Scientist: The target is the SpoIIAA-like protein from Flexibacter flexilis DSM 6793.

Target sequence: MEILYTNKFVEFSRLQAGVMQVKYLSQSPTDHDFDEYLSYLDKIYALGENFFMILDLRLAGSYMATAHRVKLGNWLKINQEKMKKHNKGAAFVSGSIVHQLIMKAVFAIQHYPVEYTIVRTDLEVDRWLASKGIIR

Starting minibinder: MTAEQAFRVLKAVAWALLNHPGLTREEKKEALRELRAYALSLKPDYPEEDFRRLMADFERAYEAVMRELN

Computed backbone of the complex, before any changes:
């Protein structure tokens, strides 16, 4: 595992070849931290590599501010074609039944641009990656 | 996401918890309390008037689901 970037809000890492991770941390981001997060997403997709993405929400303790949700929504809209090209699938990791159900309901309203799954544990992440031909 | 959409999601989750096949009655109640706490945390995101109206509507759904679980 190689840590690529971290701030108070997120940690980006390469878990292995073809597998990227965004781990969301417990602190609410400043505007600067959030802008750096989006800038680093730009850098990940600019690498020109194909990857599976793990979005680990298990440490996230607070809601995302409205202004940040709007920025992220705009980023997704602008970048959906890059995501479809390079992101081969995403796994969202959360141990909360409530959070999982909220995510499922949100994605039914606001389309996520790539194939995704919602799982609870590292074991489930590993099994999902194995189903995609990735052995950890 | 608009306040209307957000609270529509929260109400849908409340009813999905009632019918969740993998949870016990007590686990459903605990999850409902967690959902209500999450709904309350949205107060800073929306105009106070919209939040009050939609939160009151959510509280009615929350109480209805809790009643079904009792």
């Amino acid at each position: 595992m190689e840590i690529l970037y971290t701030n108070k809000f997120v940690e980006f890492s390469r878990l292995q070849a073809g597998v990227m991770q965004v781990k969301y941390l417990s602190q609410s981001p400043t505007d600067h931290d959030f802008d750096e997060y989006l800038s680093y997403l730009d850098k990940i997709y600019a690498l020109g590599e194909n990857f599976f993405m793990i979005l680990d929400l298990r440490l996230a303790g607070s809601y995302m501010a409205t202004a940040h949700r709007v920025k992220l929504g705009n980023w997704l809209k602008i970048n959906q074609e890059k995501m479809k090209k390079h992101n081969k699938g995403a796994a969202f990791v959360s141990g909360s039944i409530v959070h999982q159900l909220i995510m499922k309901a949100v994605f039914a309203i606001q389309h996520y641009p790539v194939e995704y799954t919602i799982v609870r544990t590292d074991l489930e992440v590993d099994r999902w990656l194995a189903s995609k031909g990735i052995i950890r | 996401m608009t306040a209307e959409q957000a609270f529509r999601v929260l109400k849908a989750v409340a009813w999905a918890l009632l019918n969740h096949p993998g949870l016990t009655r007590e686990e459903k109640k605990e999850a409902l309390r967690e959902l209500r706490a999450y709904a309350l945390s949205l107060k800073p995101d929306y105009p106070e008037e919209d939040f009050r109206r939609l939160m009151a509507d959510f509280e009615r759904a929350y109480e209805a689901v809790m009643r079904e679980l009792n």

All structures and binding effects here are predicted by computer, not measured.

The first step is Leu17Val/Leu23Met, at binder leucines that rest on target Leu101 and Ile97, respectively. What happens?

Colleague: The pair is predicted to be neutral, so the starting design remains the baseline. Val17 hardly reaches Leu101, while Met23 still covers Ile97, suggesting some tolerance among hydrophobic side chains.

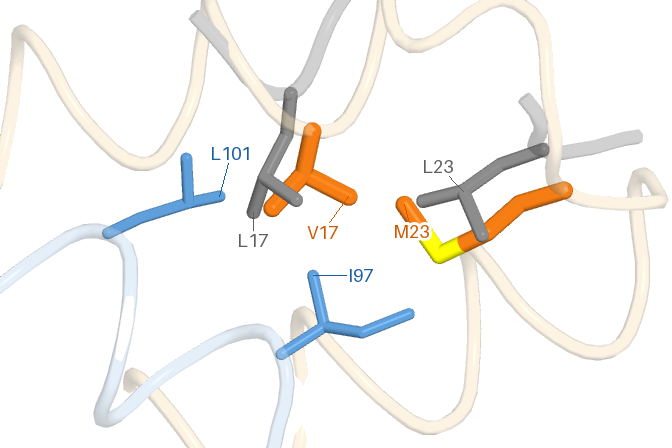
Leu17Val/Leu23Met near target Ile97 and Leu101, with old side chains gray, new ones orange and target residues blue. Here and below, any dashes link polar atoms that lie close in one sampled model; only those that persist from model to model count as bonds in the text.

Scientist: What about Ser41Ala/Leu42Gln? Ser41, ending helix 2, lies against target Tyr63; loop residue Leu42 has no lasting contact.

Colleague: The modelled interaction gets stronger, and this becomes the baseline. Both new residues meet Tyr63, and binder Asp45 gains a hydrogen bond to it. Glutamine may suit this partly polar surface, though neither mutation is tested alone.

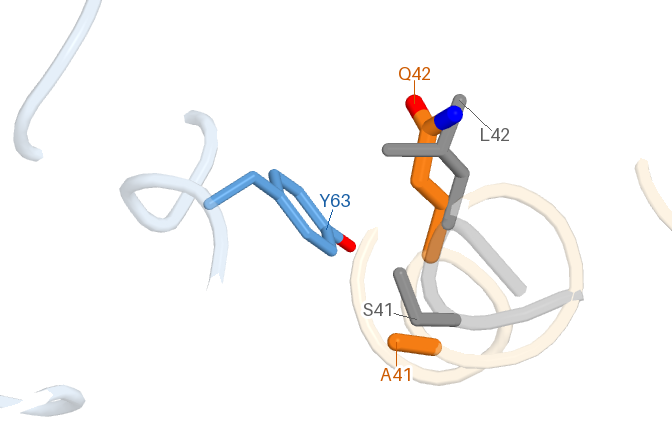
Ser41Ala/Leu42Gln beside target Tyr63.

Scientist: And Gln5Leu/Ala31Ile? Gln5 in helix 1 grazes target Ile109, and Ala31 in helix 2 grazes target Ile97 and Val98.

Colleague: It scores far below the baseline. Both replacements pack against those neighbors, but binder Glu34 loses its hydrogen bond to target Ser96, and helix 1 loses packing elsewhere. The added bulk may shift the binder.

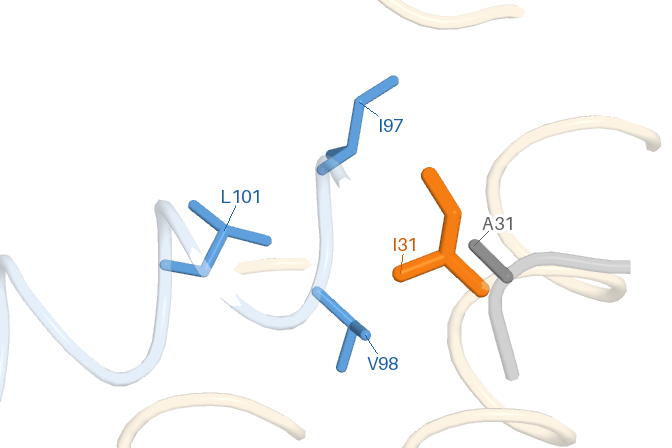
Ala31Ile with target Ile97, Val98 and Leu101.

Scientist: How does Ala31His fare alone, at that same lightly touching alanine?

Colleague: It scores about level and is not kept. Histidine settles against target Ile97 and Val98, and binder Asp45 forms a salt bridge with target Arg69. A larger residue apparently fits, but extra contact need not help.

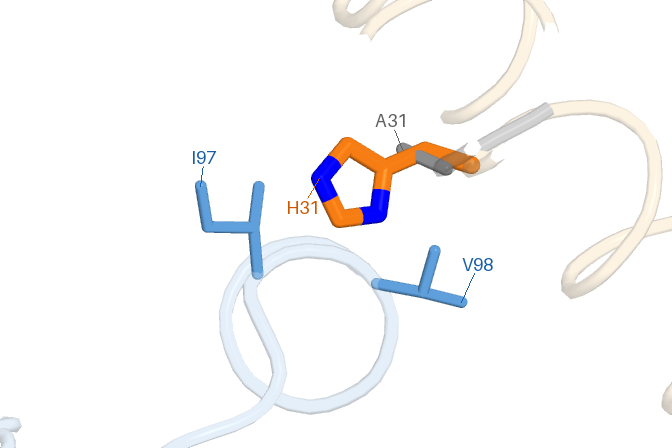
Ala31His beside target Ile97 and Val98.

Scientist: Glu34 in helix 2 hydrogen-bonds to target Ser96 and leans on target Val98. What does Glu34Phe do?

Colleague: It is predicted to be strongly deleterious. The binder can no longer be placed reliably, so its contacts are unknown. Phenylalanine's side chain cannot make that hydrogen bond, which may be the cause.

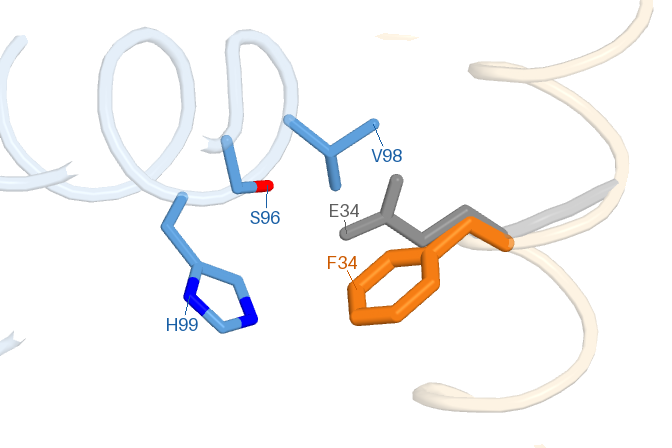
Glu34Phe overlaid on the earlier pose, with target Ser96, Val98 and His99.

Scientist: Leu10Ala/Glu34Arg changes that glutamate along with Leu10, which sits against target Ile102. The result?

Colleague: The modelled interaction gets much weaker. Ala10 loses steady contact, and Arg34 only brushes target Val98, without the Ser96 bond. Lost hydrophobic packing, lost hydrogen bonding or both could be responsible.

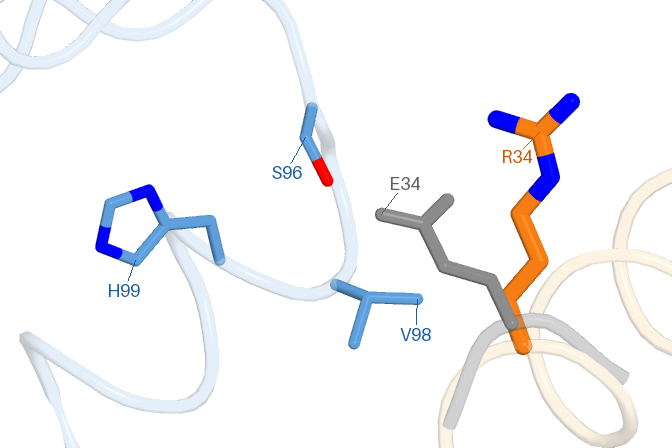
Glu34Arg with target Ser96, Val98 and His99.

Scientist: What of Leu10Ala/Ala31Val, changing the leucine on target Ile102 and the alanine near target Ile97 and Val98?

Colleague: It is far inferior by the score. Val31 engages both neighbors, but Ala10 disengages and binder Glu34 loses its hydrogen bond. That bond also disappears in the Ile31 variant, so beta-branching at 31 may contribute.

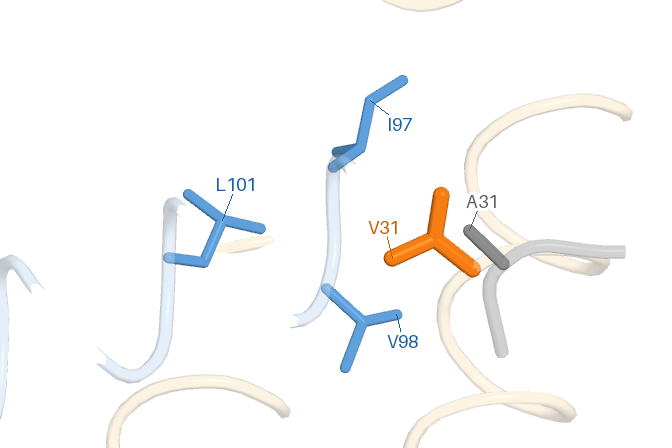
Ala31Val with target Ile97, Val98 and Leu101.

Scientist: And Glu34Tyr, replacing the partner of target Ser96 and Val98?

Colleague: It scores far below the baseline, with no trustworthy placement of the binder. A hydroxyl on a bulky ring seems a poor substitute for the carboxylate.

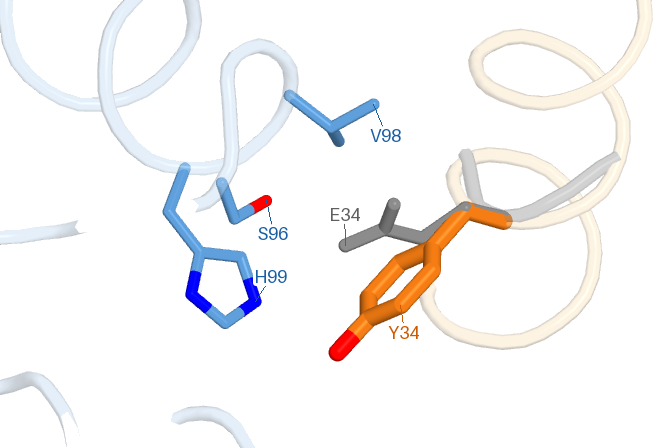
Glu34Tyr overlaid on the earlier pose, with target Ser96, Val98 and His99.

Scientist: Lys43Leu/Asp45Phe alters the loop after helix 2. Lys43 has no stable contact, while Asp45 hydrogen-bonds to target Tyr63 and Thr66 and touches target Ala65. What follows?

Colleague: The modelled interaction gets weaker. Leu43 stays unengaged; Phe45 keeps the Ala65 contact and bonds to Thr66 through its own backbone. Losing aspartate's side-chain hydrogen bonds is the likely cost.

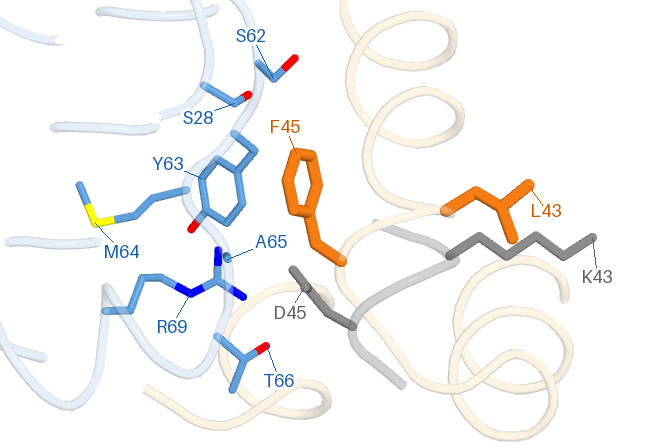
Lys43Leu/Asp45Phe with target residues including Tyr63, Ala65, Thr66 and Arg69.

Scientist: How about Val9Ile/Glu34Lys? Val9 in helix 1 contacts target Ile102 and Ala105, and Glu34 holds target Ser96.

Colleague: That is predicted to be highly deleterious. Ile9 trades target Ile102 for Val106 and Ile109, while Lys34 merely skims target Val98. Given the other substitutions at 34, the missing Ser96 bond is a plausible cause.

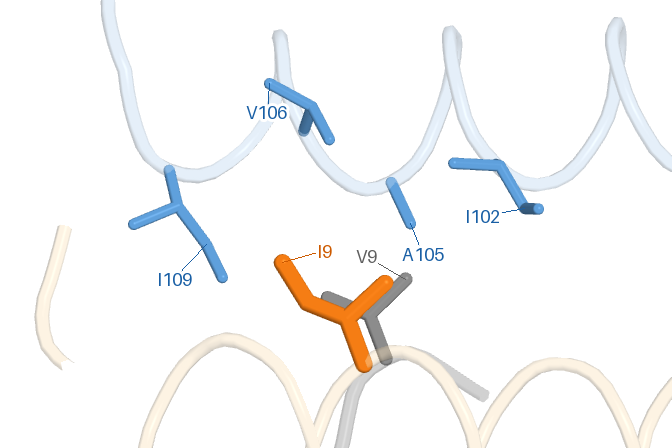
Val9Ile with target Ile102, Ala105, Val106 and Ile109.

Scientist: Asp45Glu lengthens the acid facing target Tyr63, Ala65 and Thr66. Does that matter?

Colleague: It is predicted to be neutral, so aspartate stays. Glutamate makes the same hydrogen bonds, suggesting the carboxylate matters more than its exact reach.

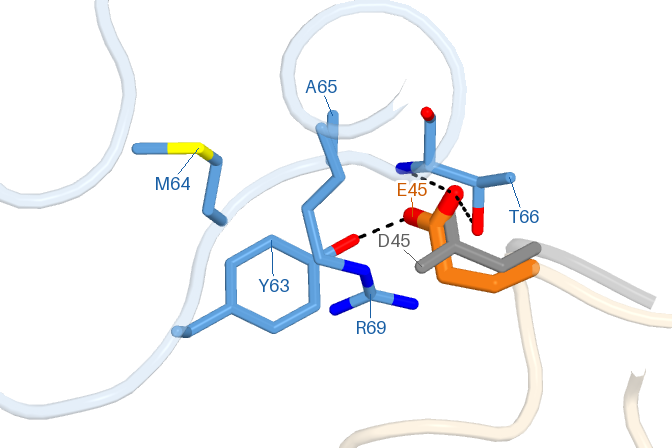
Asp45Glu with target Tyr63, Met64, Ala65, Thr66 and Arg69.

Scientist: And Ala31Asn/Met55Arg? Ala31 skims target Ile97 and Val98; Met55 in helix 3 makes no persistent contact.

Colleague: It is superior by the score and becomes the baseline. Asn31 nestles against Val98, Arg55 stays off the target, and binder Val9 picks up target Val106, though some other packing is lost. The contacts do not reveal which mutation helps.

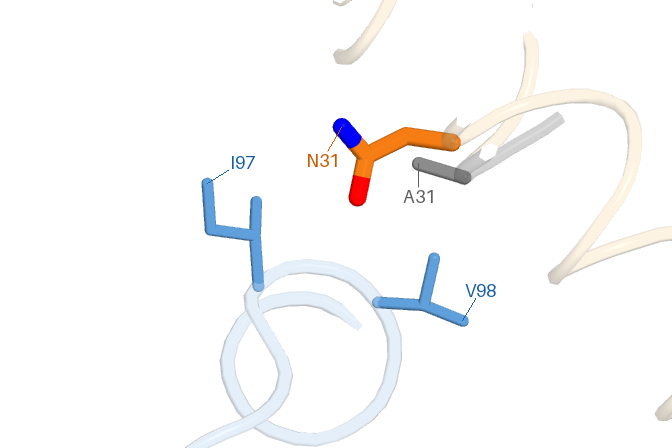
Ala31Asn beside target Ile97 and Val98.

Scientist: What about Met1Leu/Asn31Gly? Met1 touches target Arg69, Val106 and Gln110, and Asn31 touches target Val98.

Colleague: It scores below the baseline. Leu1 meets only target Val106 and Ile109, and Gly31 scarcely reaches Val98. Leucine's shorter reach or glycine's tendency to loosen helices could explain it.

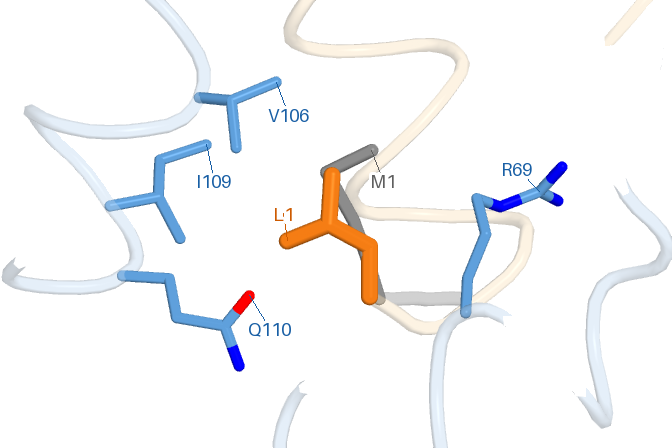
Met1Leu with target Arg69, Val106, Ile109 and Gln110.

Scientist: In Val9Leu/Ala41Ser, the valine rests on target Ile102, Ala105 and Val106, and the alanine now just brushes target Ser62 and Tyr63. How does it compare?

Colleague: It is inferior by the score. Leu9 keeps the same partners, while Ser41 has no steady contact. Leucine's shape or serine's lower helix propensity may matter, but the contacts explain little.

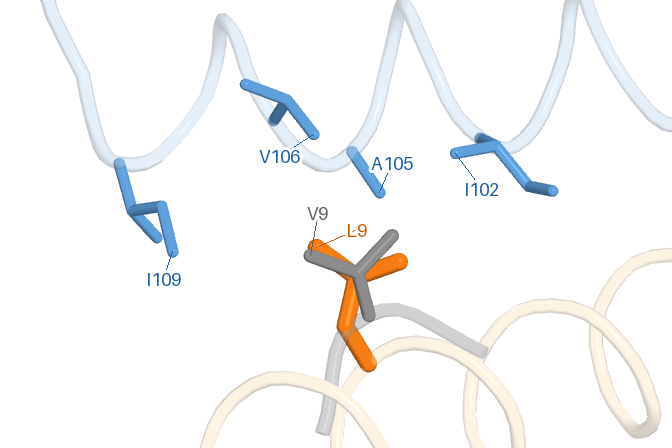
Val9Leu with target Ile102, Ala105, Val106 and Ile109.

Scientist: And Met1Phe alone, at the methionine on target Arg69, Val106 and Gln110?

Colleague: The modelled interaction weakens. Phe1 retains Arg69 and Val106 but exchanges Gln110 for target Ile109. A flexible chain may follow this mixed surface better than a rigid ring.

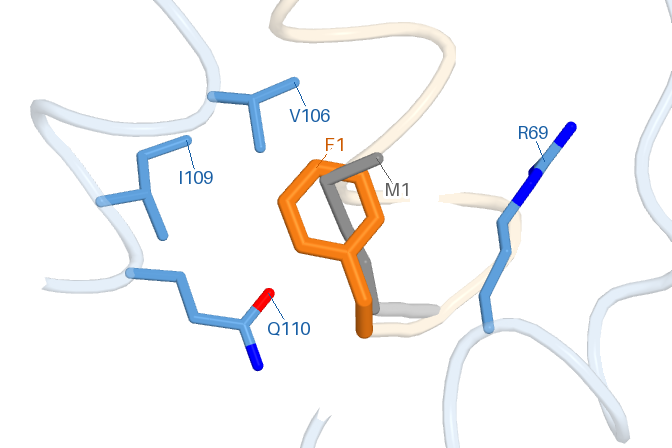
Met1Phe with target Arg69, Val106, Ile109 and Gln110.

Scientist: Met1Phe/Val9Tyr changes that methionine plus the valine on target Ile102, Ala105 and Val106. What then?

Colleague: It scores far below the baseline. Phe1 holds only Val106, and Tyr9 lies on target Ala105 and Ile109. The drop exceeds that for Met1Phe alone, suggesting tyrosine is too bulky for valine's site.

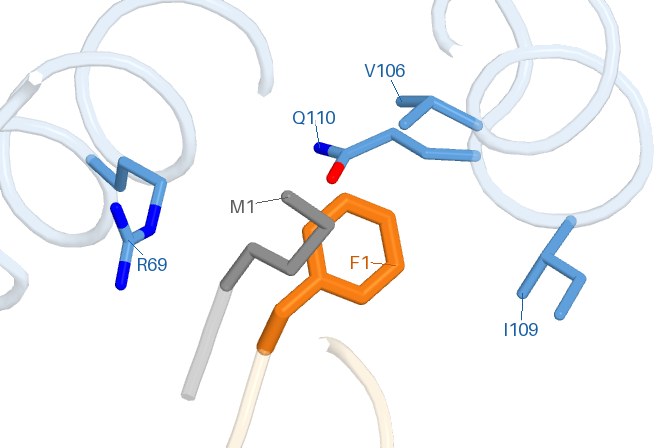
Met1Phe in the double mutant, with target Arg69, Val106, Ile109 and Gln110.

Scientist: Loop residue Tyr46 makes only glancing contact with target Thr66. What does Tyr46Ile do?

Colleague: It is predicted to be beneficial and joins the baseline. Ile46 touches Thr66 just as lightly, so the contacts do not explain the gain; an effect on loop shape is possible.

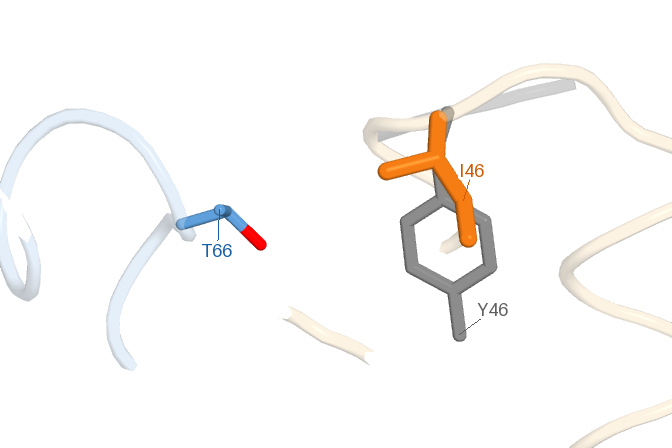
Tyr46Ile beside target Thr66.

Scientist: And Ala41His, where alanine grazes target Ser62 and Tyr63?

Colleague: The modelled interaction gets much weaker. Histidine adds no packing, and although binder Gln42 gains a hydrogen bond to target Arg69, binder Asp45 loses its bond to Tyr63. The ring may displace the adjoining loop.

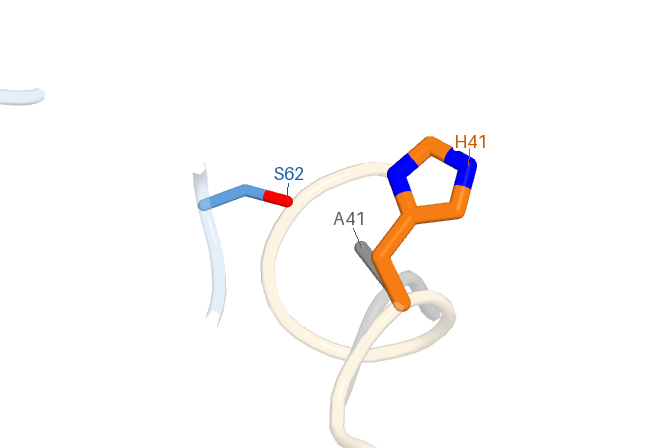
Ala41His beside target Ser62.

Scientist: What about Ala3Gln/Lys43Met? Ala3 in helix 1 skims target Thr66 and Arg69, and Lys43 now lies against target Tyr63.

Colleague: The pair is predicted to be deleterious. Gln3 only brushes Thr66, and Met43 leaves Tyr63, which also loses its packing with binder Gln42 and its bond to binder Asp45. Disturbing that network probably contributes.

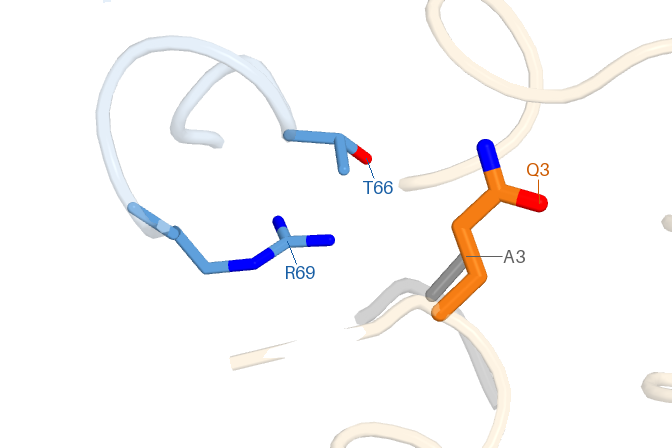
Ala3Gln beside target Thr66 and Arg69.

Scientist: Which design comes out best overall?

Colleague: The one carrying Ala31Asn/Ser41Ala/Leu42Gln/Tyr46Ile/Met55Arg. It scores far above the start, and its interface is confidently predicted.

Final sequence: MTAEQAFRVLKAVAWALLNHPGLTREEKKENLRELRAYALAQKPDIPEEDFRRLRADFERAYEAVMRELN

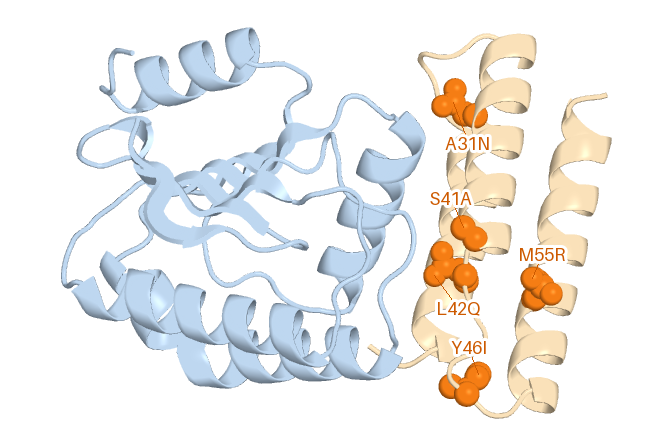
The final complex, with the target pale blue, the binder pale orange and side chains that differ from the start as orange spheres.

Scientist: So what does this target want from a binder?

Colleague: The predictions favor hydrophobic cover for the target helix from Ile97 to Val106, supplied by binder Val9, Leu10, Val13, Leu17, Leu23, Leu35 and Tyr38. They prefer flexible methionine at binder position 1 and, judging from paired mutations, compact valine at 9 and leucine over alanine at 10.

They also favor two acidic anchors: binder Glu34 for target Ser96, and aspartate or glutamate at 45 for target Tyr63 and Thr66, with binder Gln42 and Lys43 packed against Tyr63. Isoleucine is preferred to tyrosine at 46, small alanine suits 41, and asparagine or histidine is accommodated at 31.

The predictions argue against aromatic or positive residues at 34, bulky rings at 1, 9, 41 and 45, and, less certainly, glycine or beta-branching at 31. Above all, they disfavor adding hydrophobic contact at the expense of the anchoring hydrogen bonds.